# Fitting a helical minibinder to a PPOX class oxidoreductase

The chemical problem at this site is that oily and polar groups lie side by side. Prolines and aromatic rings offer surface to pack against, while the loops around them expose charges and backbone groups that would otherwise bond with water. A binder has to accommodate both.

Our target is a PPOX class F420-dependent oxidoreductase from Mycobacteriales, and our binder is a helical protein of 90 residues. The structures and effects we discuss are all model-based predictions, with no experimental test behind them.

Target sequence: MNEQELATLASDLAKAPHIATVGTIEPDGSPQLSPVWITHDDNTVTFSTVEGRRKHTNIDRDPRISISITDSENPMRCIELRGRAVIVDDPDGDLIQRLSLAYTGSTWTEKDPEARRVIIRLTPQRLVGRS

Starting binder: VDLVLVQAMMQLLRKIDRDGDPADFAAIIALLSKASEVSSDVREYAPPLRALARELESSSSSSRRERRRVLRVIKRILRKLLQKLMEDFQ

The predicted pose of the binder on its target:
Amino acid sequence: MNEQELATLASDLAKAPHIATVGTIEPDGSPQLSPVWITHDDNTVTFSTVEGRRKHTNIDRDPRISISITDSENPMRCIELRGRAVIVDDPDGDLIQRLSLAYTGSTWTEKDPEARRVIIRLTPQRLVGRS
Amino acid sequence: VDLVLVQAMMQLLRKIDRDGDPADFAAIIALLSKASEVSSDVREYAPPLRALARELESSSSSSRRERRRVLRVIKRILRKLLQKLMEDFQ
Repeated sequence: MNEQELATLASDLAKAPHIATVGTIEPDGSPQLSPVWITHDDNTVTFSTVEGRRKHTNIDRDPRISISITDSENPMRCIELRGRAVIVDDPDGDLIQRLSLAYTGSTWTEKDPEARRVIIRLTPQRLVGRS
Repeated sequence: VDLVLVQAMMQLLRKIDRDGDPADFAAIIALLSKASEVSSDVREYAPPLRALARELESSSSSSRRERRRVLRVIKRILRKLLQKLMEDFQ
């Protein structure tokens, strides 16, 4: 696939409510994978997490991540986005509320009322895809 | 967490919102029954969903208002279960 086709696939998959997998780097260099809800804005892919959670502390230490999105209705359609993430404060939890509405149809209720939300933002530096 | 079940529940919710008729609901109940053997969260929510599924099946002459009400309750329960299953990852 050429760059244009990859960018189109990434946008298409990131705008639908597919569950993505994020890969982060553990202190010993091994990969850590977890499922996340994502959205796509202006060539960035974003997800929400809580300050101090494993993926947050990993990204804070080493910002290199991968995000894999597979089409839930056609698993042969997939994209991997690679790059360095940026952590942005989200004190009102606006992103998790938007993601919960998109993925479940309702607002999000925090299990821990003291949870501090952050946004993880990735501008992809590399795309790897299959269709 | 059982991502196959999560994806199936998400697809069912979208179909109810789009069409108002959950043709695959019996299949979801079967998945829930299997998952309840290993998940306390699923075990808590599966009985009321099963009861509502029976209510939909037995009401061949139900008004559209009654059907919409039952579907609204089903959606509420499914949304709660989805958040419960995913809360440690978000």

The binder approaches with helix 1, helix 4 and a short C-terminal tail. Mutations always refer to the binder, and we compare each variant with the current lead, which at first is the starting design.

## Helices 1 and 4 against the target's loops

We begin in helix 1 with R14H, and the modelled interface is plausibly much less stable. Histidine packs against target P17 just as arginine does, while binder Q83 loses its hydrogen bond to target S100. The shorter, mostly neutral side chain makes no new bond here, but the contacts hardly account for so large a drop.

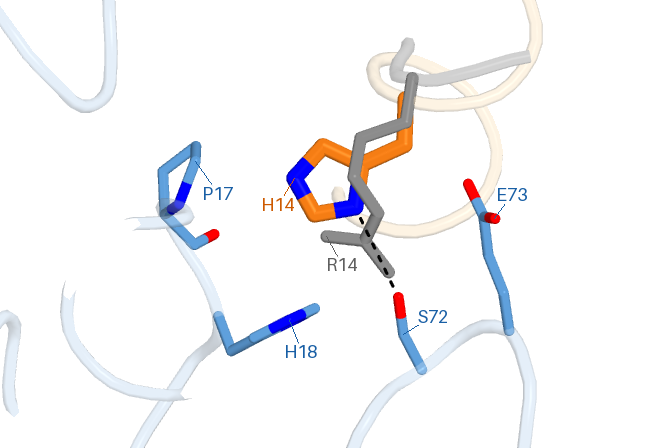
R14H near target P17, H18, S72 and E73, with the old binder laid onto the new pose, the old side chain in gray, the new one in orange and target residues in blue. These views use one predicted model apiece and draw its polar contacts as dashes; the discussion ignores those that don't recur across predictions.

If we introduce R79F in helix 4, binding is predicted to weaken sharply. The arginine hydrogen-bonds to the backbone of target T104 and lies along T104, G105 and S106. Phenylalanine packs against target Y103 and T104 but cannot donate that bond, which suggests that this loop prefers a polar partner.

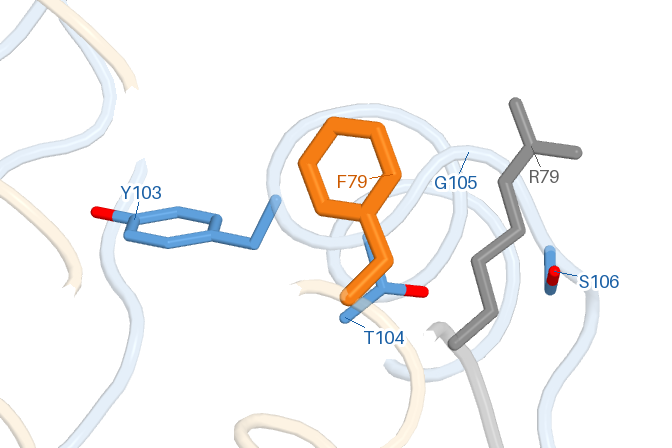
R79F beside target Y103, T104, G105 and S106.

Together, L3M, R14K, R79T and L82N leave us with a much weaker predicted binder. In the lead, L3 touches target P35, R14 touches P17, and both R79 and L82 touch T104. The variant has no reliable docking position, so we can neither describe its new contacts nor single out a cause.

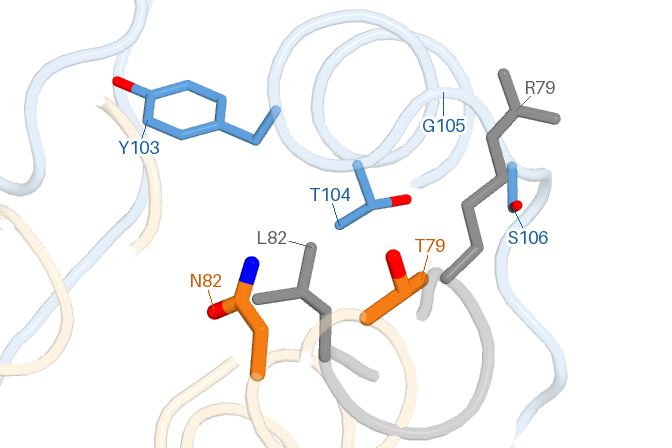
R79T and L82N with target Y103, T104, G105 and S106.

The combination of R14K, L82R, Q83G and D88P is classed as reducing predicted affinity. The binder shifts: K14 bonds to the backbone of target E73, and R82 leaves target T104 for P17, I19 and S72. G83 bonds to target W37 through its backbone, but gives up glutamine's contacts with S100, T107 and W108. P88 cannot keep aspartate's salt bridge to target K111. Binder V6 and M10 also come off target I19, so the new polar bonds may be poor compensation for lost packing.

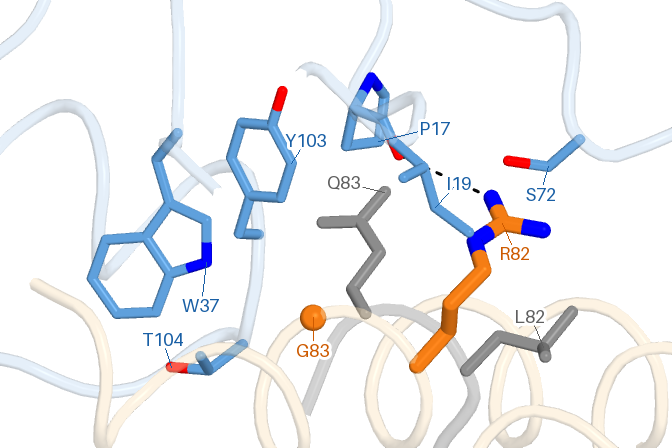
Q83G and L82R among target P17, I19, W37, S72, Y103 and T104, with the old binder laid onto the new pose.

A quick look at R79L says it hurts predicted binding badly. Leucine still touches target T104, but loses the backbone hydrogen bond and the reach to G105 and S106. As with phenylalanine, hydrophobic contact seems unable to replace a long hydrogen-bond donor.

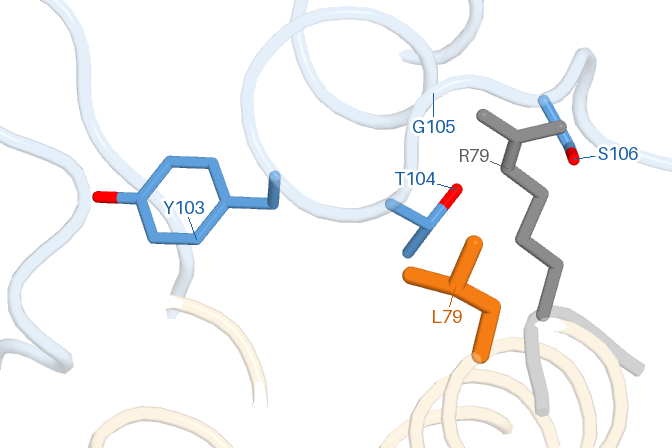
R79L beside target Y103, T104, G105 and S106.

## Helix 4, the tail and the edge of helix 1

After L3F, Q83K, E87Q and D88E, the computed interface is plausibly far less stable. F3 extends its contact from target P35 to L33 and S34. K83 keeps target T107 and W108, trading a bond to S100 for one to S106. Q87 bonds to the backbone of target T109, while E88 only grazes R53. The salt bridges from binder positions 87 and 88 to target K111 both disappear, a possible cause that this variant cannot isolate.

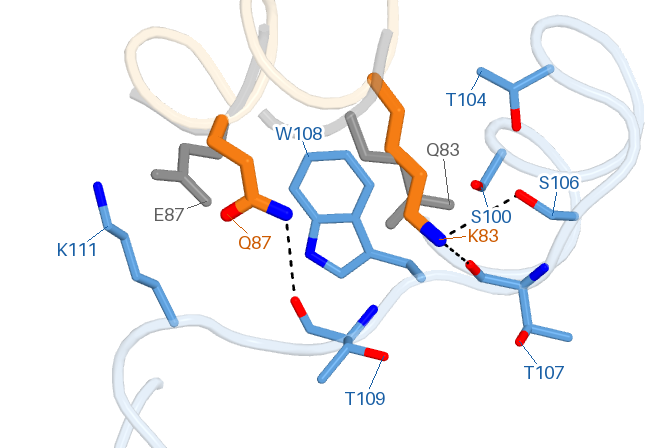
Q83K and E87Q near target S100, T104, S106, T107, W108, T109 and K111.

With R79N, M86Q and D88L, we expect binding to fall steeply. The short N79 scarcely reaches target T104 and S106. Q86 leaves target P35 and W37 for the stretch from W108 to K111, and L88 gives up the K111 salt bridge. The whole binder moves, and helix 1 loses packing on target P17 and I19. Several supports go at once, so we cannot apportion the loss.

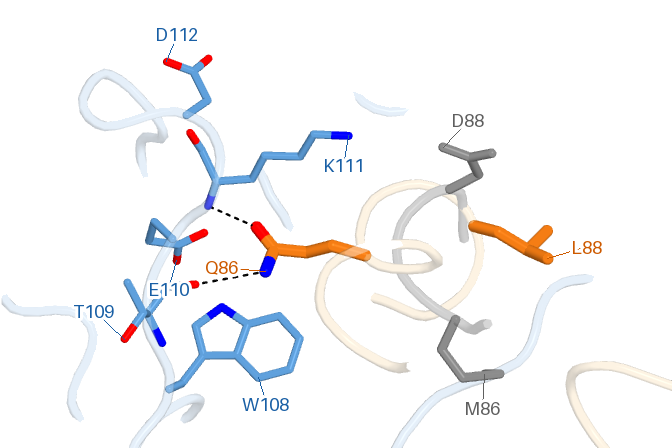
M86Q and D88L near target W108, T109, E110, K111 and D112, with the old binder laid onto the new pose.

R14D makes the design a much weaker binder in the model. Arginine rests on target P17, whereas aspartate finds no lasting partner. Short reach and reversed charge may both matter, although histidine has shown that touching P17 is not sufficient.

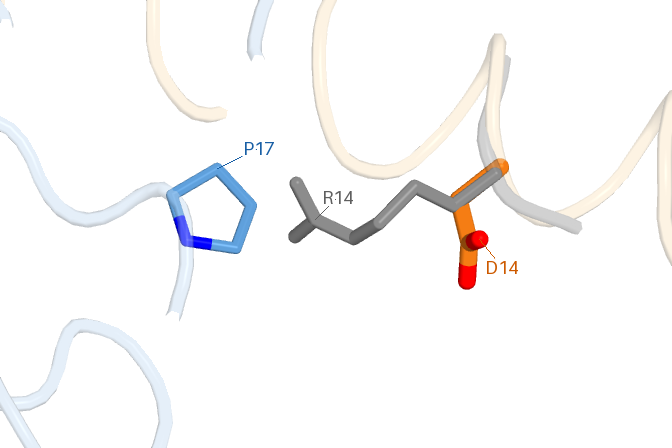
R14D with target P17.

## The helical bundle and its contact face

V38T, in helix 2, counts as enhancing predicted affinity. Threonine swaps a methyl group for a hydroxyl, and neither residue makes steady contact with the target, so the contacts leave the gain unexplained. Binder Q83 even loses its bond to target S100, which therefore looks dispensable. This variant becomes the current lead.

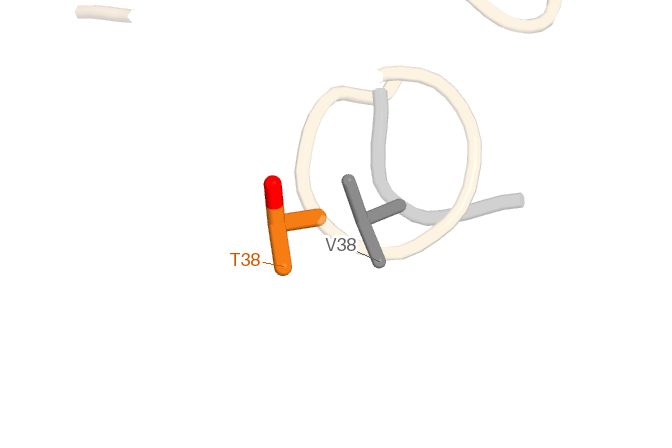
V38T, with no target residue close enough to draw.

Taken together, M10I, Q11D, E87S and Q90L appear to help predicted binding. I10 keeps methionine's packing on target I19 and Y103 and picks up P17. D11 hydrogen-bonds to target S72, which glutamine only brushed, and nearby binder Q7 gains bonds to the backbone of target P17 and I19.

At the other end, S87 gives up glutamate's salt bridge and its contact with target W108, but still touches K111 and bonds to R53 through its backbone. L90 loses glutamine's bonds to the backbone of target P35 and W37, yet stays against V36, W37 and W108, nonpolar neighbours that should suit leucine. The credit belongs to the set, and all four mutations enter the current lead.

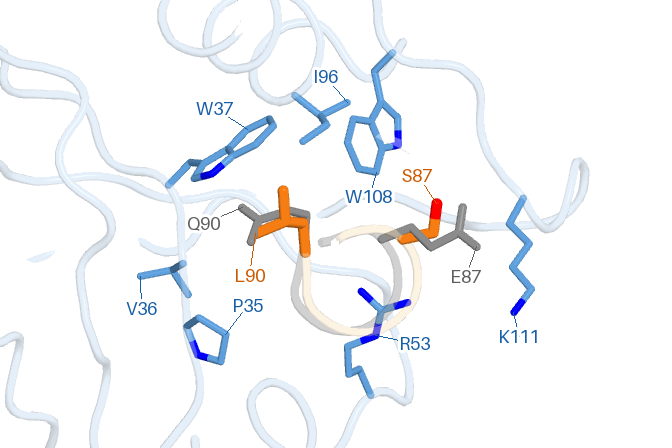
Q90L and E87S among target P35, V36, W37, R53, I96, W108 and K111.

With A53V in helix 3, the modelled interface is plausibly as stable as before. Neither alanine nor the bulkier valine engages the target, and we keep the current lead.

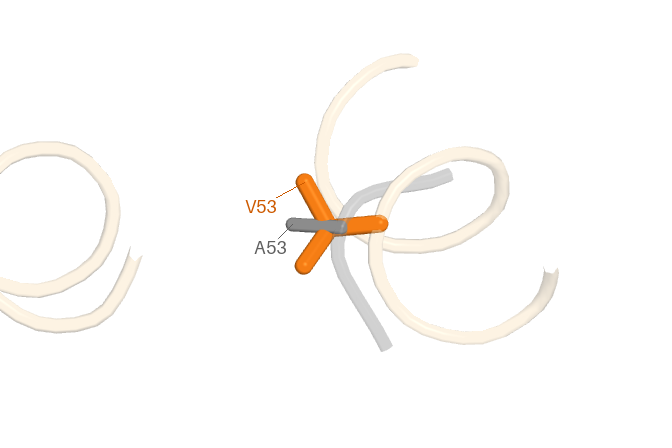
A53V, with no target residue near enough to show.

## Around target P17 and Y103

If R14H, L81M and L82I go in together, binding is predicted to improve. H14 retains the packing on target P17 and now hydrogen-bonds to the backbone of A102 and Y103. I82 keeps leucine's contact with target T104 and adds W37, while position 81 stays off the interface. Binder D11 ends up near the like charge of target E73, a possible cost.

Recall that R14H alone fared very badly in the starting design. Perhaps the altered neighbours now position its ring to form these bonds, though we cannot separate its contribution from theirs. All three mutations join the current lead.

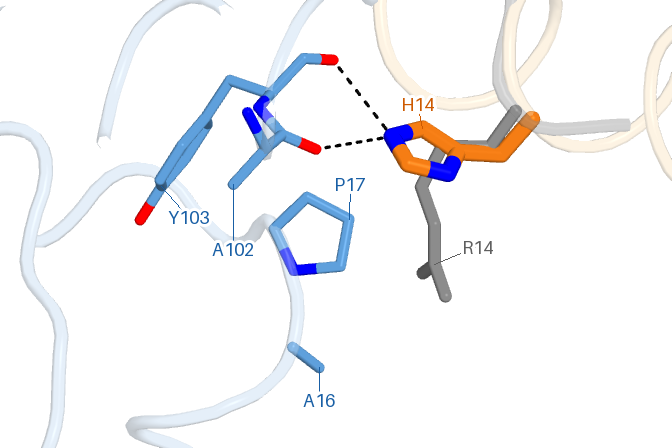
R14H among target A16, P17, A102 and Y103.

## From the outer surface to the tail

S63T leaves an equally good binder, by prediction. This loop position has no steady target contact with either small hydroxyl side chain. Binder Q83 gains packing on target T109 without evident benefit, and we do not carry the mutation forward.

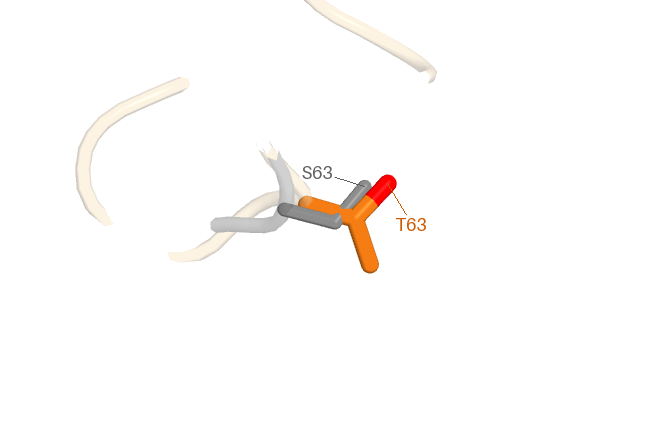
S63T, with no target residue within drawing range.

E37A, V73A and F89Q are jointly classed as neutral for computed affinity. Binder positions 37 and 73 lie away from the target. Q89, like phenylalanine, packs on target P35 and bonds to K55 through its backbone, so the aromatic ring seems optional. The current lead stands.

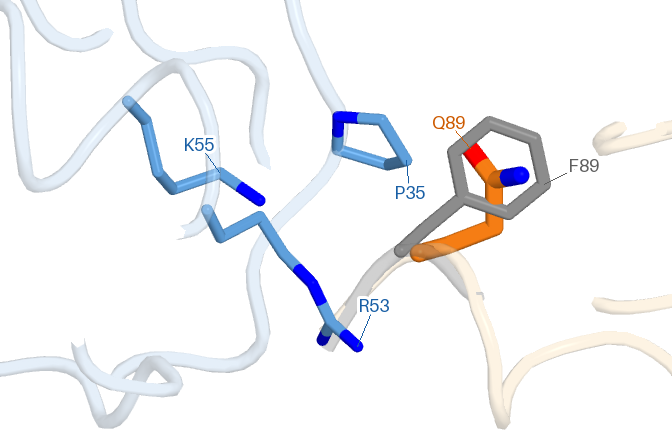
F89Q near target P35, R53 and K55.

On inspection, Q7L, L13M, Q83E and L90I seem to hurt predicted binding severely. L7 still touches target I19 but cannot make glutamine's bonds to the backbone of P17 and I19. Along the same helix, binder I10 loses target P17, D11 loses S72 and H14 loses A102. E83 stays on target W108 but drops the bond to the T109 backbone. M13 keeps target T104, and I90 keeps leucine's contacts. The lost hydrogen bonds are the likeliest explanation, though no single mutation is isolated.

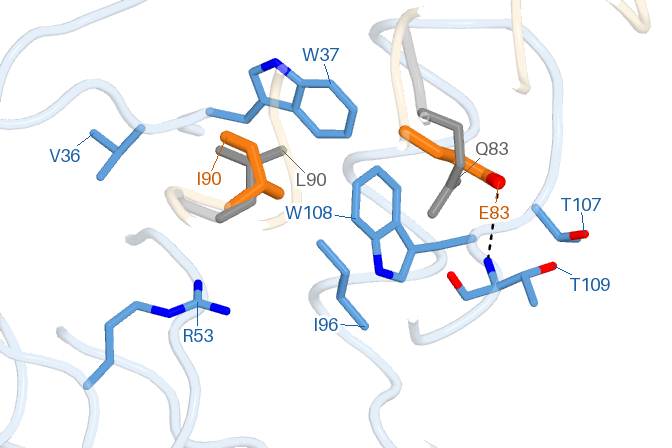
L90I and Q83E among target V36, W37, R53, I96, T107, W108 and T109.

## Around target P35

After L3V, the predicted interface is plausibly about as stable as before. Valine keeps leucine's contact with target P35 and adds I19. Either aliphatic side chain appears adequate, and the current lead keeps leucine.

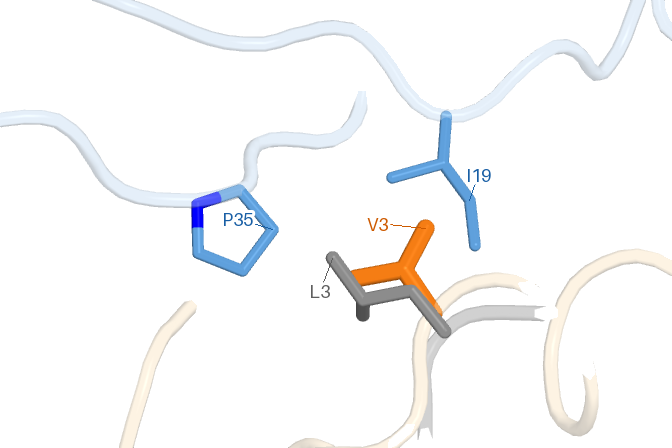
L3V beside target I19 and P35.

If we combine L3V, L78V and F89Q, predicted binding stays about the same. V3 again touches target I19 and P35, position 78 remains off the interface, and Q89 preserves the contacts with target P35 and K55. Binder D11 is no longer close to target E73, but that brings no net gain. We adopt none of these mutations.

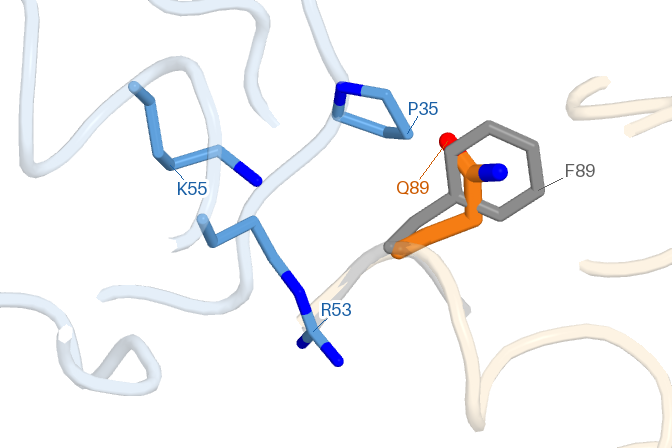
F89Q with target P35, R53 and K55.

## What this target asks of a binder

The best design overall carries M10I, Q11D, R14H, V38T, L81M, L82I, E87S and Q90L. It is predicted to bind far better than the start, and its interface is modelled with confidence.

Final binder: VDLVLVQAMIDLLHKIDRDGDPADFAAIIALLSKASETSSDVREYAPPLRALARELESSSSSSRRERRRVLRVIKRILRKMIQKLMSDFL

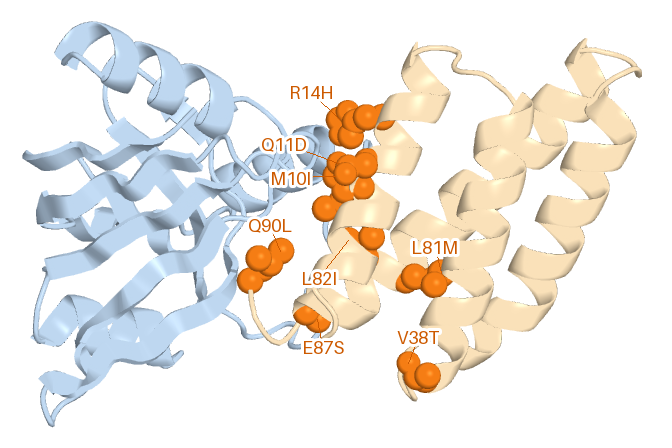
The whole final complex, with the target in pale blue, the binder in pale orange and side chains that differ from the start as orange spheres.

On helix 1, the predictions favor aliphatic side chains at binder positions 3, 6 and 10, covering target P35, I19 and P17. Beside them, they favor polar groups: Q7 for the target's P17 and I19 backbone, D11 for S72, and R18 for E73. H14 suits the target's A102 and Y103 backbone, but is supported only in the company of the later mutations.

On helix 4, they favor arginine at 79 for the target's T104 loop, nonpolar residues at 82 and 86 against W37 and P35, and glutamine at 83 for W108 and T109. In the tail, they favor D88 opposite target K111, with L90 against V36, W37 and W108. Position 89 accepts phenylalanine or glutamine, and the tail's backbone bonds to target R53, K55 and R117.

The predictions argue against hydrophobic replacements for R79 and aspartate at 14. More tentatively, because the evidence comes from combinations, they discourage shortening R79, removing the polar group of Q7, giving up the D88 salt bridge or pulling helix 1 off target I19. Throughout, they favor nonpolar packing that leaves the target's exposed backbone with hydrogen-bond partners.